Nanobody mutations against a bacterial carrier domain-containing protein

Target, a bacterial carrier domain-containing protein (possibly one domain of it): MTYSSEVPIERAGIIELITTSAQDVLQMRDGAGEQLPVLGEETRLIGQGAILDSLGLVSLIVEVEQRLSDELGINLILADERAMSQKRSPFRSIGALADYICDLIAEQGAHA

Starting nanobody, numbered sequentially rather than by an antibody scheme: QLQLVESGGGLVQPGGSLRLSCEASGSTSSILLMAWYRQAPGKQRELVAWIFREVFKDYADSVKGRFTISRDNAKNTVYLQMNSLRPEDTAIYYCAAYTRRRRRLDPHWGKGTPVTVSS

Backbone model:
Amino acid sequence: MTYSSEVPIERAGIIELITTSAQDVLQMRDGAGEQLPVLGEETRLIGQGAILDSLGLVSLIVEVEQRLSDELGINLILADERAMSQKRSPFRSIGALADYICDLIAEQGAHA
Amino acid sequence: QLQLVESGGGLVQPGGSLRLSCEASGSTSSILLMAWYRQAPGKQRELVAWIFREVFKDYADSVKGRFTISRDNAKNTVYLQMNSLRPEDTAIYYCAAYTRRRRRLDPHWGKGTPVTVSS
């Protein structure tokens, strides 16, 4: 058994999925780089120091949702009323988004 | 083919309000998000507001609290409610609709609707 749905979904794996998605979004932008910034869980996605403009953020959200579905079989809508009602935006950093996704996954499993 | 038609621009006094509309037609099922941009004379076009999935939206700092973007997906129409207008809001306002091609957002532009805020 090499990989598959039997491996627990961990925060580190979610961070890697988000980070890879962000790298792809940055690389696909016109004029974007020969050199990408180093990304990690502290990387900001909104506000001061954010690595993406507003449209890049939408691209990232859609890419992450798609990868969660395609690679992990997890169907989540990340940009909805619940996300917008959080006291602090789940989109403030890669780590915050990963935490939010992990919380949604845990809730989905508890109600399944 | 996707087409965008803006309306609602005009002349208004400082402190006044305008509501811009942008109706999309044609290949509208491919639209991922819609946005308003503006371009003042001698300046570059700047993003004013965007909306994704009716509730996920954001604004340029200069208009936050005064402008509200909203979307009616049944009519493929996006709106920009502009309140407390200032002379610096004077610009041509452009509607944009973004479609996703691979992992990129490709913009489609309307013709623009002029807004003048002046006594």

Every structure here, and every gain, loss or lack of change, is a computational estimate rather than a measurement.

1. Y98->V + R103->G. In the binder's CDR3, Y98 rests against target L55, while R103 forms a salt bridge with target E63 near the like charge of target R67. By the model, the variant is far less likely to bind than the starting design, which remains the current lead. It cannot be placed reliably on the target. Shortening both side chains probably removes support at two points, though their shares cannot be separated.

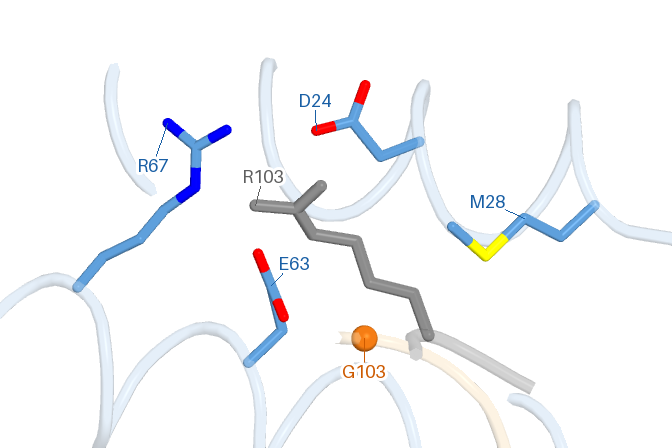
R103->G near target E63 and R67, with the old side chain gray, the new residue orange and target residues blue. These views use one predicted model apiece and draw its polar contacts as dashes; the discussion ignores those that don't recur across predictions.

2. F56->G + R100->Q. F56 in CDR2 sits among target I61, A79, M84 and F91; R100 in CDR3 touches target V62 and pairs with E63. The change is predicted to be harmful. G56 only grazes M84, and Q100 keeps V62 without the salt bridge. Binder L105 picks up target V58, but that probably cannot make up for vacating a hydrophobic pocket.

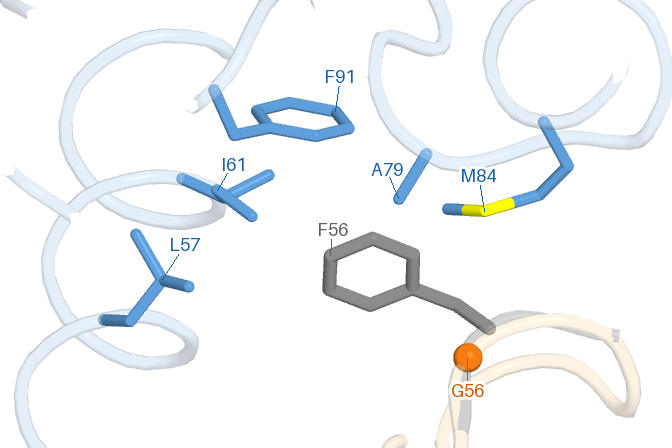
F56->G with target I61, A79, M84 and F91.

3. R104->W + L105->Y. In CDR3, R104 lies against target M28, and L105 brushes target L55, V58 and S59. The result is a poorer predicted binder than the current lead. The pose shifts, with W104 meeting target S59 and V62 and Y105 taking over M28. Binder R100 loses V62, and both it and R103 lose their salt bridges to target E63, suggesting that the rings fit at their neighbors' expense.

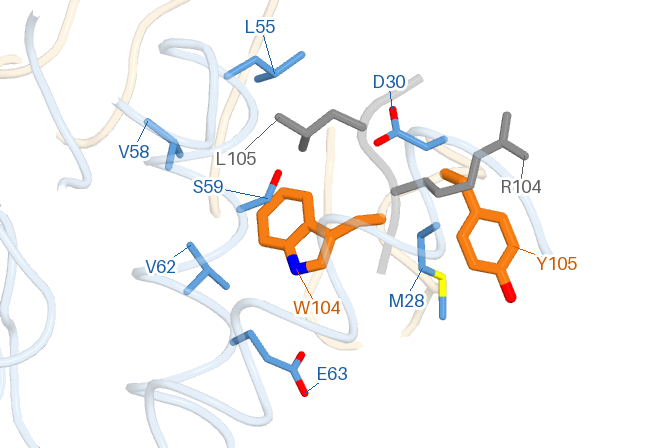
R104->W + L105->Y with target M28, S59, V62 and E63.

4. L32->D + R104->E. L32 in CDR1 contacts target V62, and R104 contacts target M28. This pair is computed to be unfavorable. D32 hardly reaches V62, E104 has no stable partner, and binder R100 lets go of target V62 and E63. Carboxylates are plausibly a poor match for nonpolar side chains, especially near a helix that already carries several glutamates.

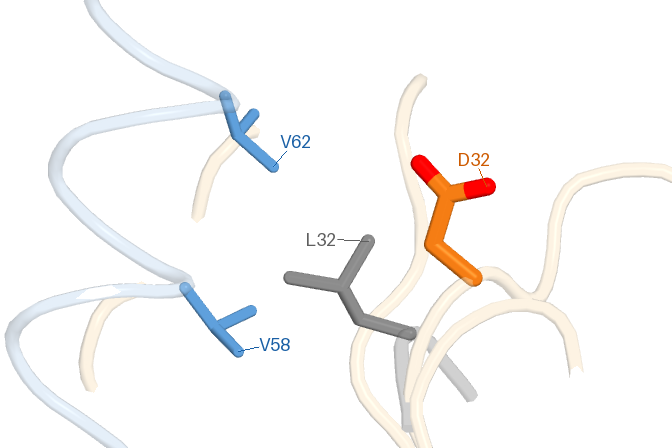
L32->D beside target V58 and V62.

5. F52->I + R53->M. In CDR2, F52 covers target V58, I61, V62 and A79, while R53 pairs with target E65 and leans on I77. The mutations are predicted to be strongly deleterious. No dependable binding arrangement emerges, so the explanation rests on chemistry: branched isoleucine lacks the ring's broad face, and methionine cannot form a salt bridge. Either loss could be responsible.

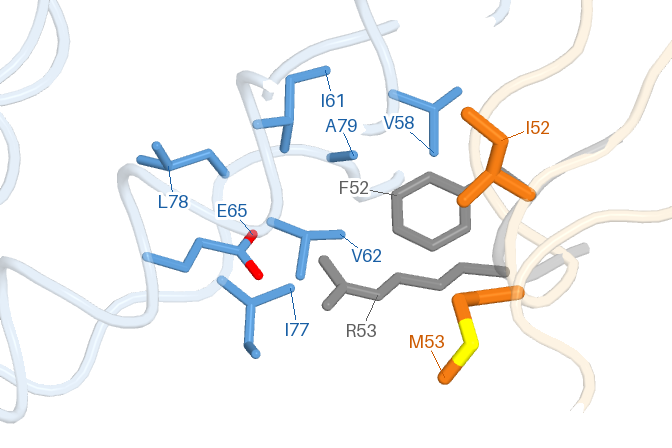
F52->I + R53->M laid onto the earlier design's pose, with target V58, V62, E65 and I77.

6. R53->W + R100->I. R53 contacts target E65 and I77, and R100 contacts target E63 and V62. The variant is a much poorer predicted binder, and its position on the target is uncertain. Each mutation takes away the positive partner of a glutamate, and hydrophobic bulk seems not to compensate on this acidic stretch of helix.

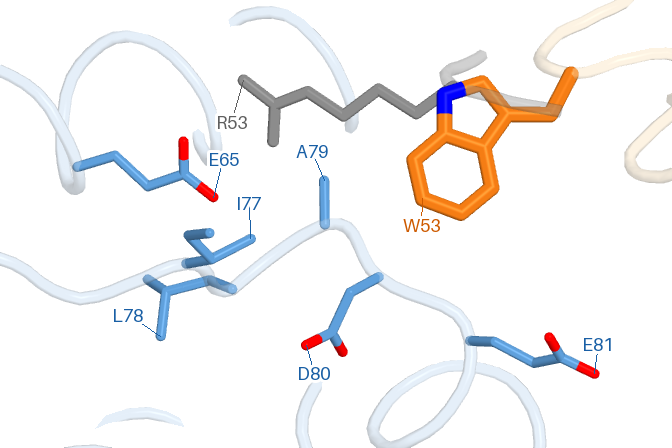
R53->W near target E65, I77 and A79.

7. L33->D + Y98->R. L33 in CDR1 touches target L55 and V58, and Y98 also meets L55. Binding is less likely, by the model. R98 still reaches L55, but D33 only skims V58; binder F52 also loses target V62, and binder R104 loses target M28. A likely cost is stripping water from two charged groups to set them against a nonpolar surface.

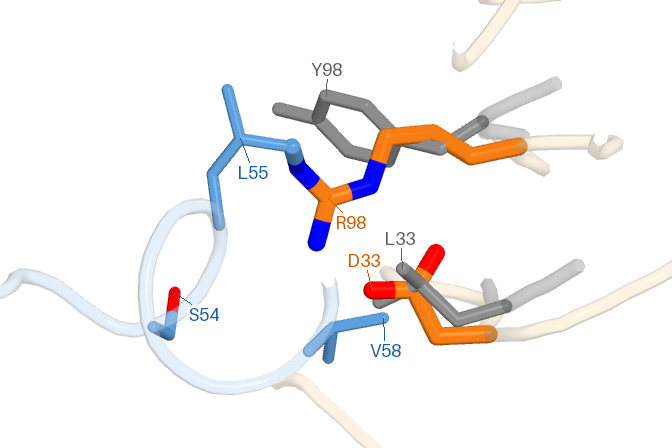
L33->D + Y98->R with target S54, L55 and V58.

8. F52->Y + Y98->I. F52 spans target V58, I61, V62 and A79, and Y98 adjoins target L55. Together the mutations are predicted to be harmful. Y52 retains only V62 and A79. I98 keeps L55 and, like binder L105, gains target M28, but binder V55 and R100 lose target D80 and V62, respectively. The added hydroxyl may keep the ring at 52 from settling into its hydrophobic site.

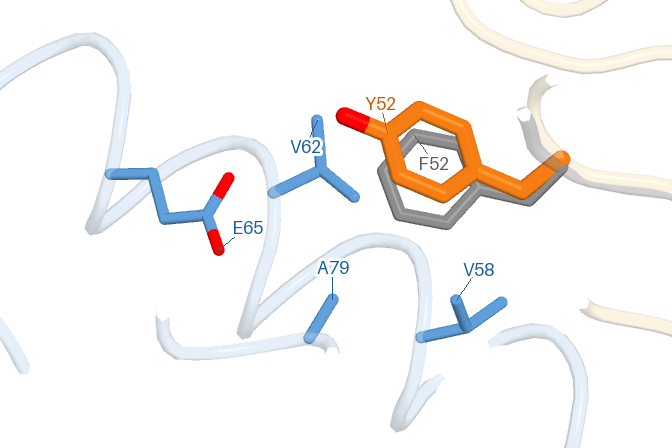
F52->Y with target V58, V62, E65 and A79, the old binder laid onto the new pose.

9. V55->Y + Y98->V. V55 in CDR2 lies along target D80 and E81, and Y98 covers target L55. The combination is computed to be unfavorable. Y55 adds target M84, whereas V98 scarcely reaches L55 and binder R104 parts from target M28. Valine is probably too short at 98, a loss that the extra contact at 55 does not appear to repay.

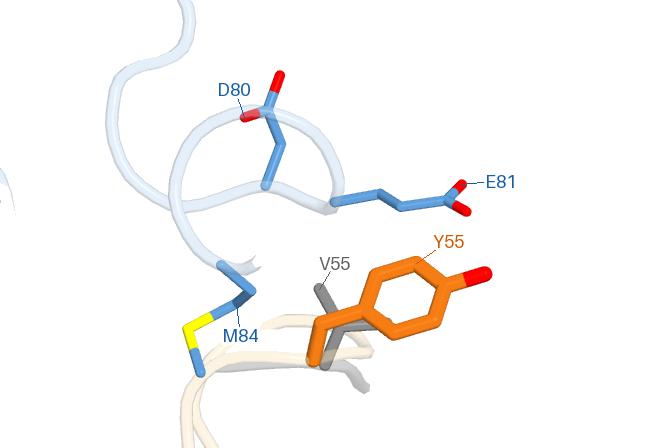
V55->Y beside target D80, E81 and M84.

10. L32->A + F52->I. Both original residues touch target V62, and F52 extends to V58, I61 and A79. The model makes this variant far less likely to bind and finds no trustworthy placement for it. Trimming both probably leaves the patch around V62 poorly covered. Isoleucine at 52 is shared with trial 5, which casts suspicion on it without isolating its effect.

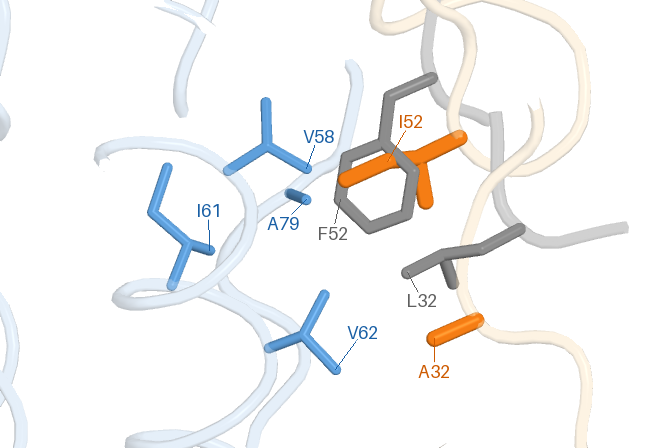
L32->A + F52->I with target V58, I61, V62 and A79.

11. R53->K + R104->L. R53 engages target E65 and I77, and R104 touches target M28. The pair is predicted to be deleterious. K53 preserves the salt bridge and L104 preserves the M28 contact, but I77 is released, and binder R100 comes off target V62. Charge alone may not suffice at 53, where arginine's longer, flat-ended side chain also offers a packing surface.

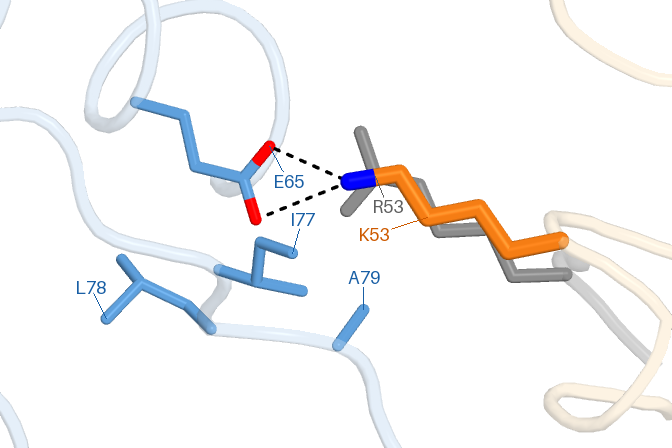
R53->K near target E65 and I77.

12. R104->M + L105->Q. R104 meets target M28, while L105 has only glancing contact with target L55, V58 and S59. A poorer predicted binder results. M104 turns to S59, Q105 takes M28, and binder R100 loses target V62 and E63. As in trial 3, the loop seems to rearrange, giving up established contacts for little in return.

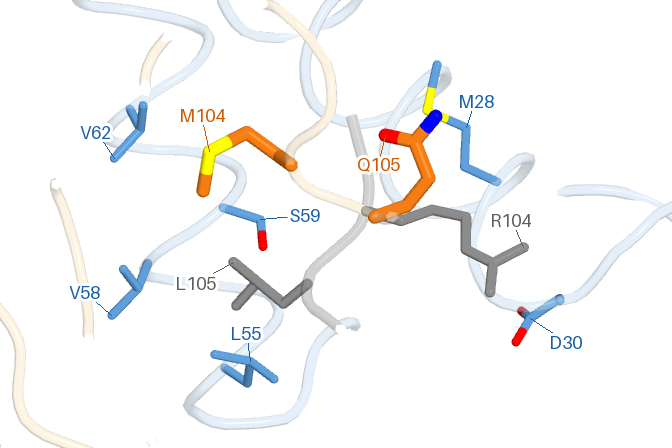
R104->M + L105->Q with target M28, S59 and V62.

13. R53->Y + F56->Y. R53 contacts target E65 and I77, and F56 occupies the pocket of target I61, A79, M84 and F91. The change is computed to be unfavorable. The modelled placement is too uncertain to assign new contacts. Tyrosine removes the positive charge at 53 and brings a hydroxyl to a nonpolar site at 56, and either might account for the decline.

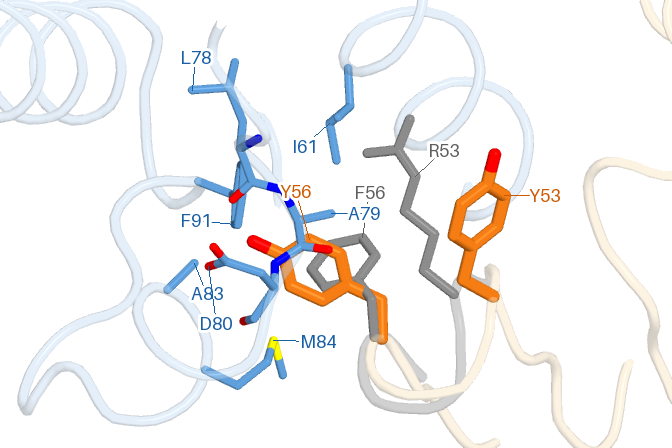
R53->Y + F56->Y laid onto the earlier design's pose, with target I61, A79, M84 and F91.

14. R104->S + L105->I. R104 rests on target M28, and L105 sits at the fringe of target L55, V58 and S59. By the model, this design is less likely to bind than the current lead. I105 settles against S59, but S104 makes no lasting contact. Serine may be too short to reach M28, although a cost from the branched isoleucine cannot be excluded.

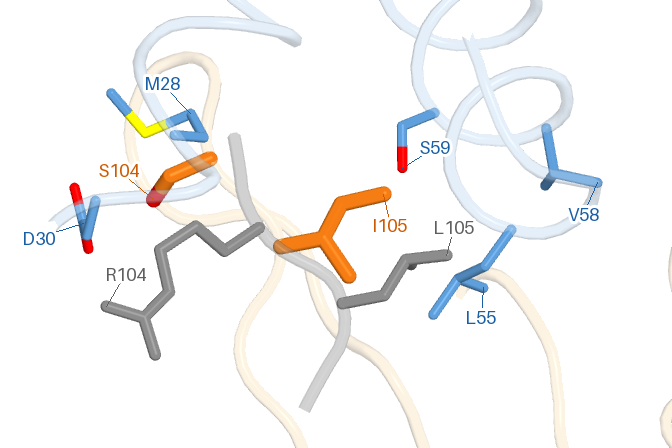
R104->S + L105->I with target M28, L55, V58 and S59.

15. L33->H + R100->S. L33 lies against target L55 and V58, and R100 against target V62 and E63. The mutations are predicted to be very harmful, and the complex has no well-defined arrangement. Histidine is more polar and rigid than leucine, and serine offers neither arginine's reach nor its charge, so the binder plausibly loses two holds on the same helix.

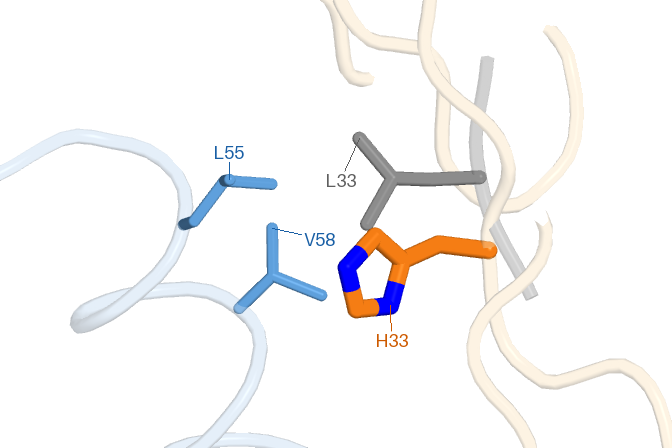
L33->H beside target L55 and V58.

16. F52->W + L105->W. F52 contacts target V58, I61, V62 and A79, while L105 grazes target L55, V58 and S59. The variant is a poorer predicted binder. W52 keeps the same partners, and W105 lies on S59 and V62, but binder R100 loses V62 and its salt bridge to target E63. The larger rings may crowd the space around V62, displacing a neighbor as they add surface.

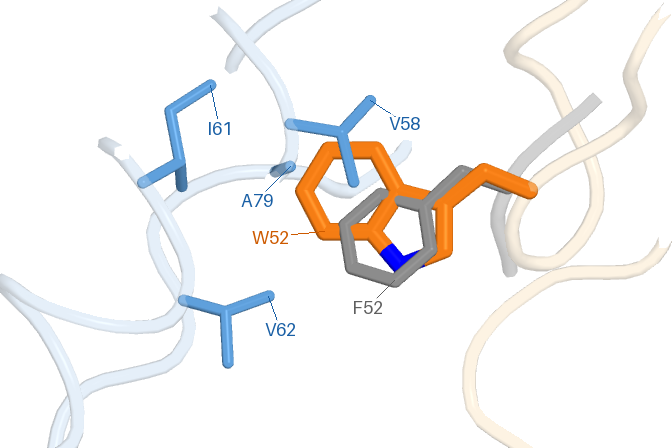
F52->W with target V58, I61, V62 and A79.

17. V55->T + R104->N. V55 touches target D80 and E81, and R104 touches target M28. The pair is predicted to be about neutral, so the current lead stands. T55 keeps only E81, N104 still meets M28, and binder R103 gains a salt bridge to target D24. Small gains and losses may cancel, and in this combination position 104 apparently needs no positive charge.

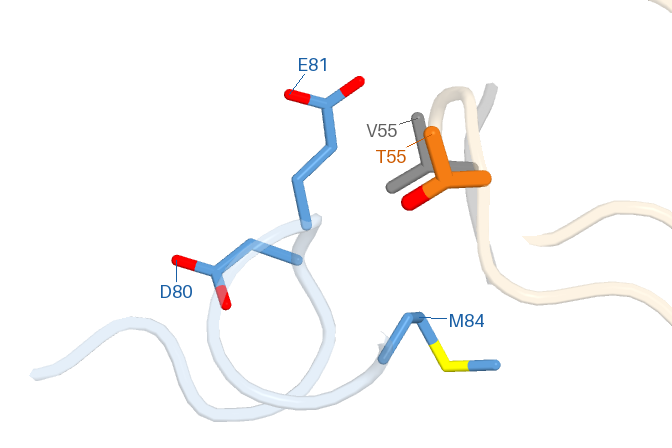
V55->T beside target D80, E81 and M84.

18. W50->Y + R103->Y. W50 in CDR2 hydrogen-bonds to target S54 and touches V58; R103 pairs with target E63 close to R67. The mutations are predicted to be beneficial, and both carry forward in the current lead. Y50 hydrogen-bonds to the side chain and backbone of S54, keeps V58 and adds target L55. Y103 lies against target D24, V25, M28 and E63, with a hydrogen bond from its backbone to E63. Better hydrogen bonding, broader packing and relief of repulsion from R67 could all contribute, and neither mutation can be credited alone.

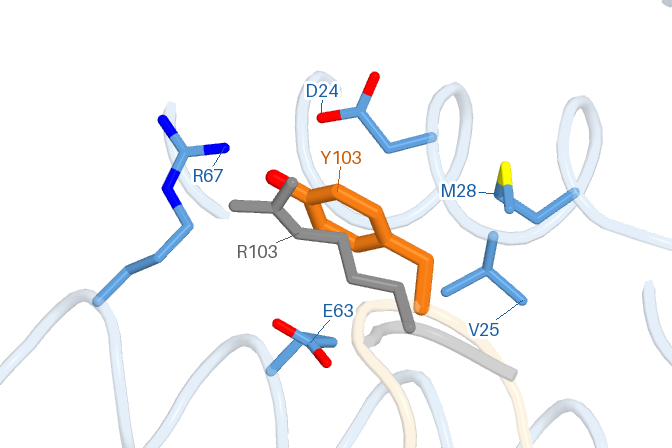
R103->Y with target D24, V25, M28, E63 and R67.

19. F56->M + R102->G. In the current lead, F56 contacts target V58, I61, A79, M84 and F91, while R102 in CDR3 only brushes target M28 and E63. The variant is more likely to bind, by the model, and both mutations are kept. M56 retains I61, A79 and M84 and trades V58 and F91 for target L57. G102 has no steady partner, but binder Y103 now reaches target Q66 and R67 and hydrogen-bonds to D70. Binder L33 loses target L55, and binder R100 loses target V62 and E63. Flexible methionine may adapt to the pocket, and glycine may let CDR3 find contacts that outweigh these losses.

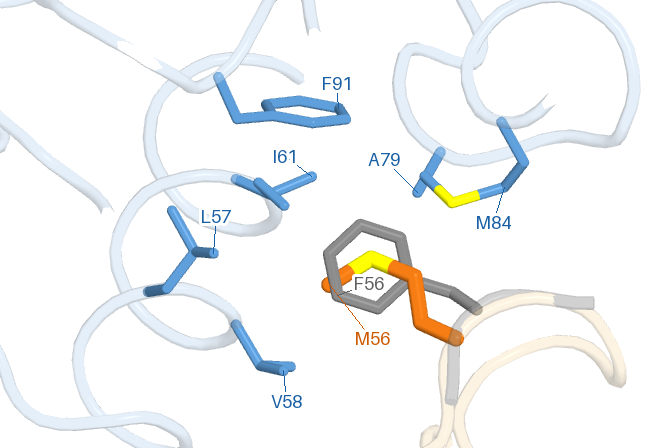
F56->M with target L57, I61, A79, M84 and F91.

The best design overall carries W50->Y + F56->M + R102->G + R103->Y. It is a far better predicted binder than the start, and its interface is modelled with moderate confidence.

Final sequence: QLQLVESGGGLVQPGGSLRLSCEASGSTSSILLMAWYRQAPGKQRELVAYIFREVMKDYADSVKGRFTISRDNAKNTVYLQMNSLRPEDTAIYYCAAYTRRGYRLDPHWGKGTPVTVSS

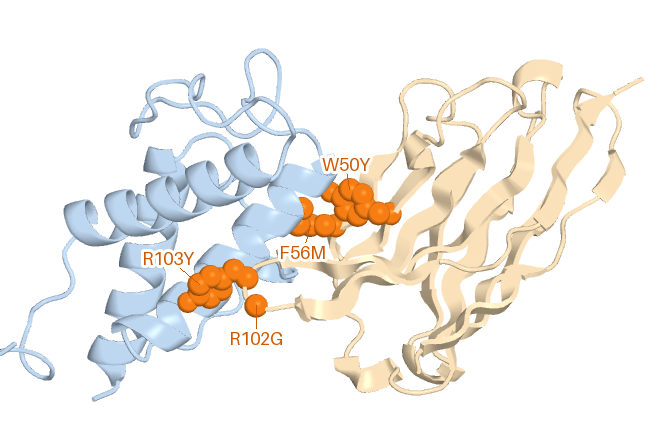
The whole final complex, with the target pale blue, the binder pale orange and the side chains that differ from the start as orange spheres.

The predictions favor a binder that covers the target's hydrophobic surface at L55, V58, I61, V62, A79 and M84 and supplies polar partners around its edge. CDR2 carries much of this: tyrosine at 50 for hydrogen bonds to target S54, phenylalanine at 52 over target V58 and V62, arginine at 53 for target E65 and I77, and a sizeable nonpolar side chain such as methionine at 56. Leucines at binder 32 and 33 and tyrosine at 98 are worth keeping beside them.

In CDR3, the predictions favor glycine at 102, tyrosine at 103 toward target E63, Q66, R67 and D70, and a residue at 104 that reaches target M28. The salt bridge from binder R100 appears expendable when the loop gains other contacts, as in the final model, where R100 hydrogen-bonds to target Q66. Because every mutation comes in a pair, these preferences are inferences. The predictions argue against charges on the hydrophobic surface, very small residues at 32, 56 or 103, replacing F52 or R53, and large rings at 104 or 105.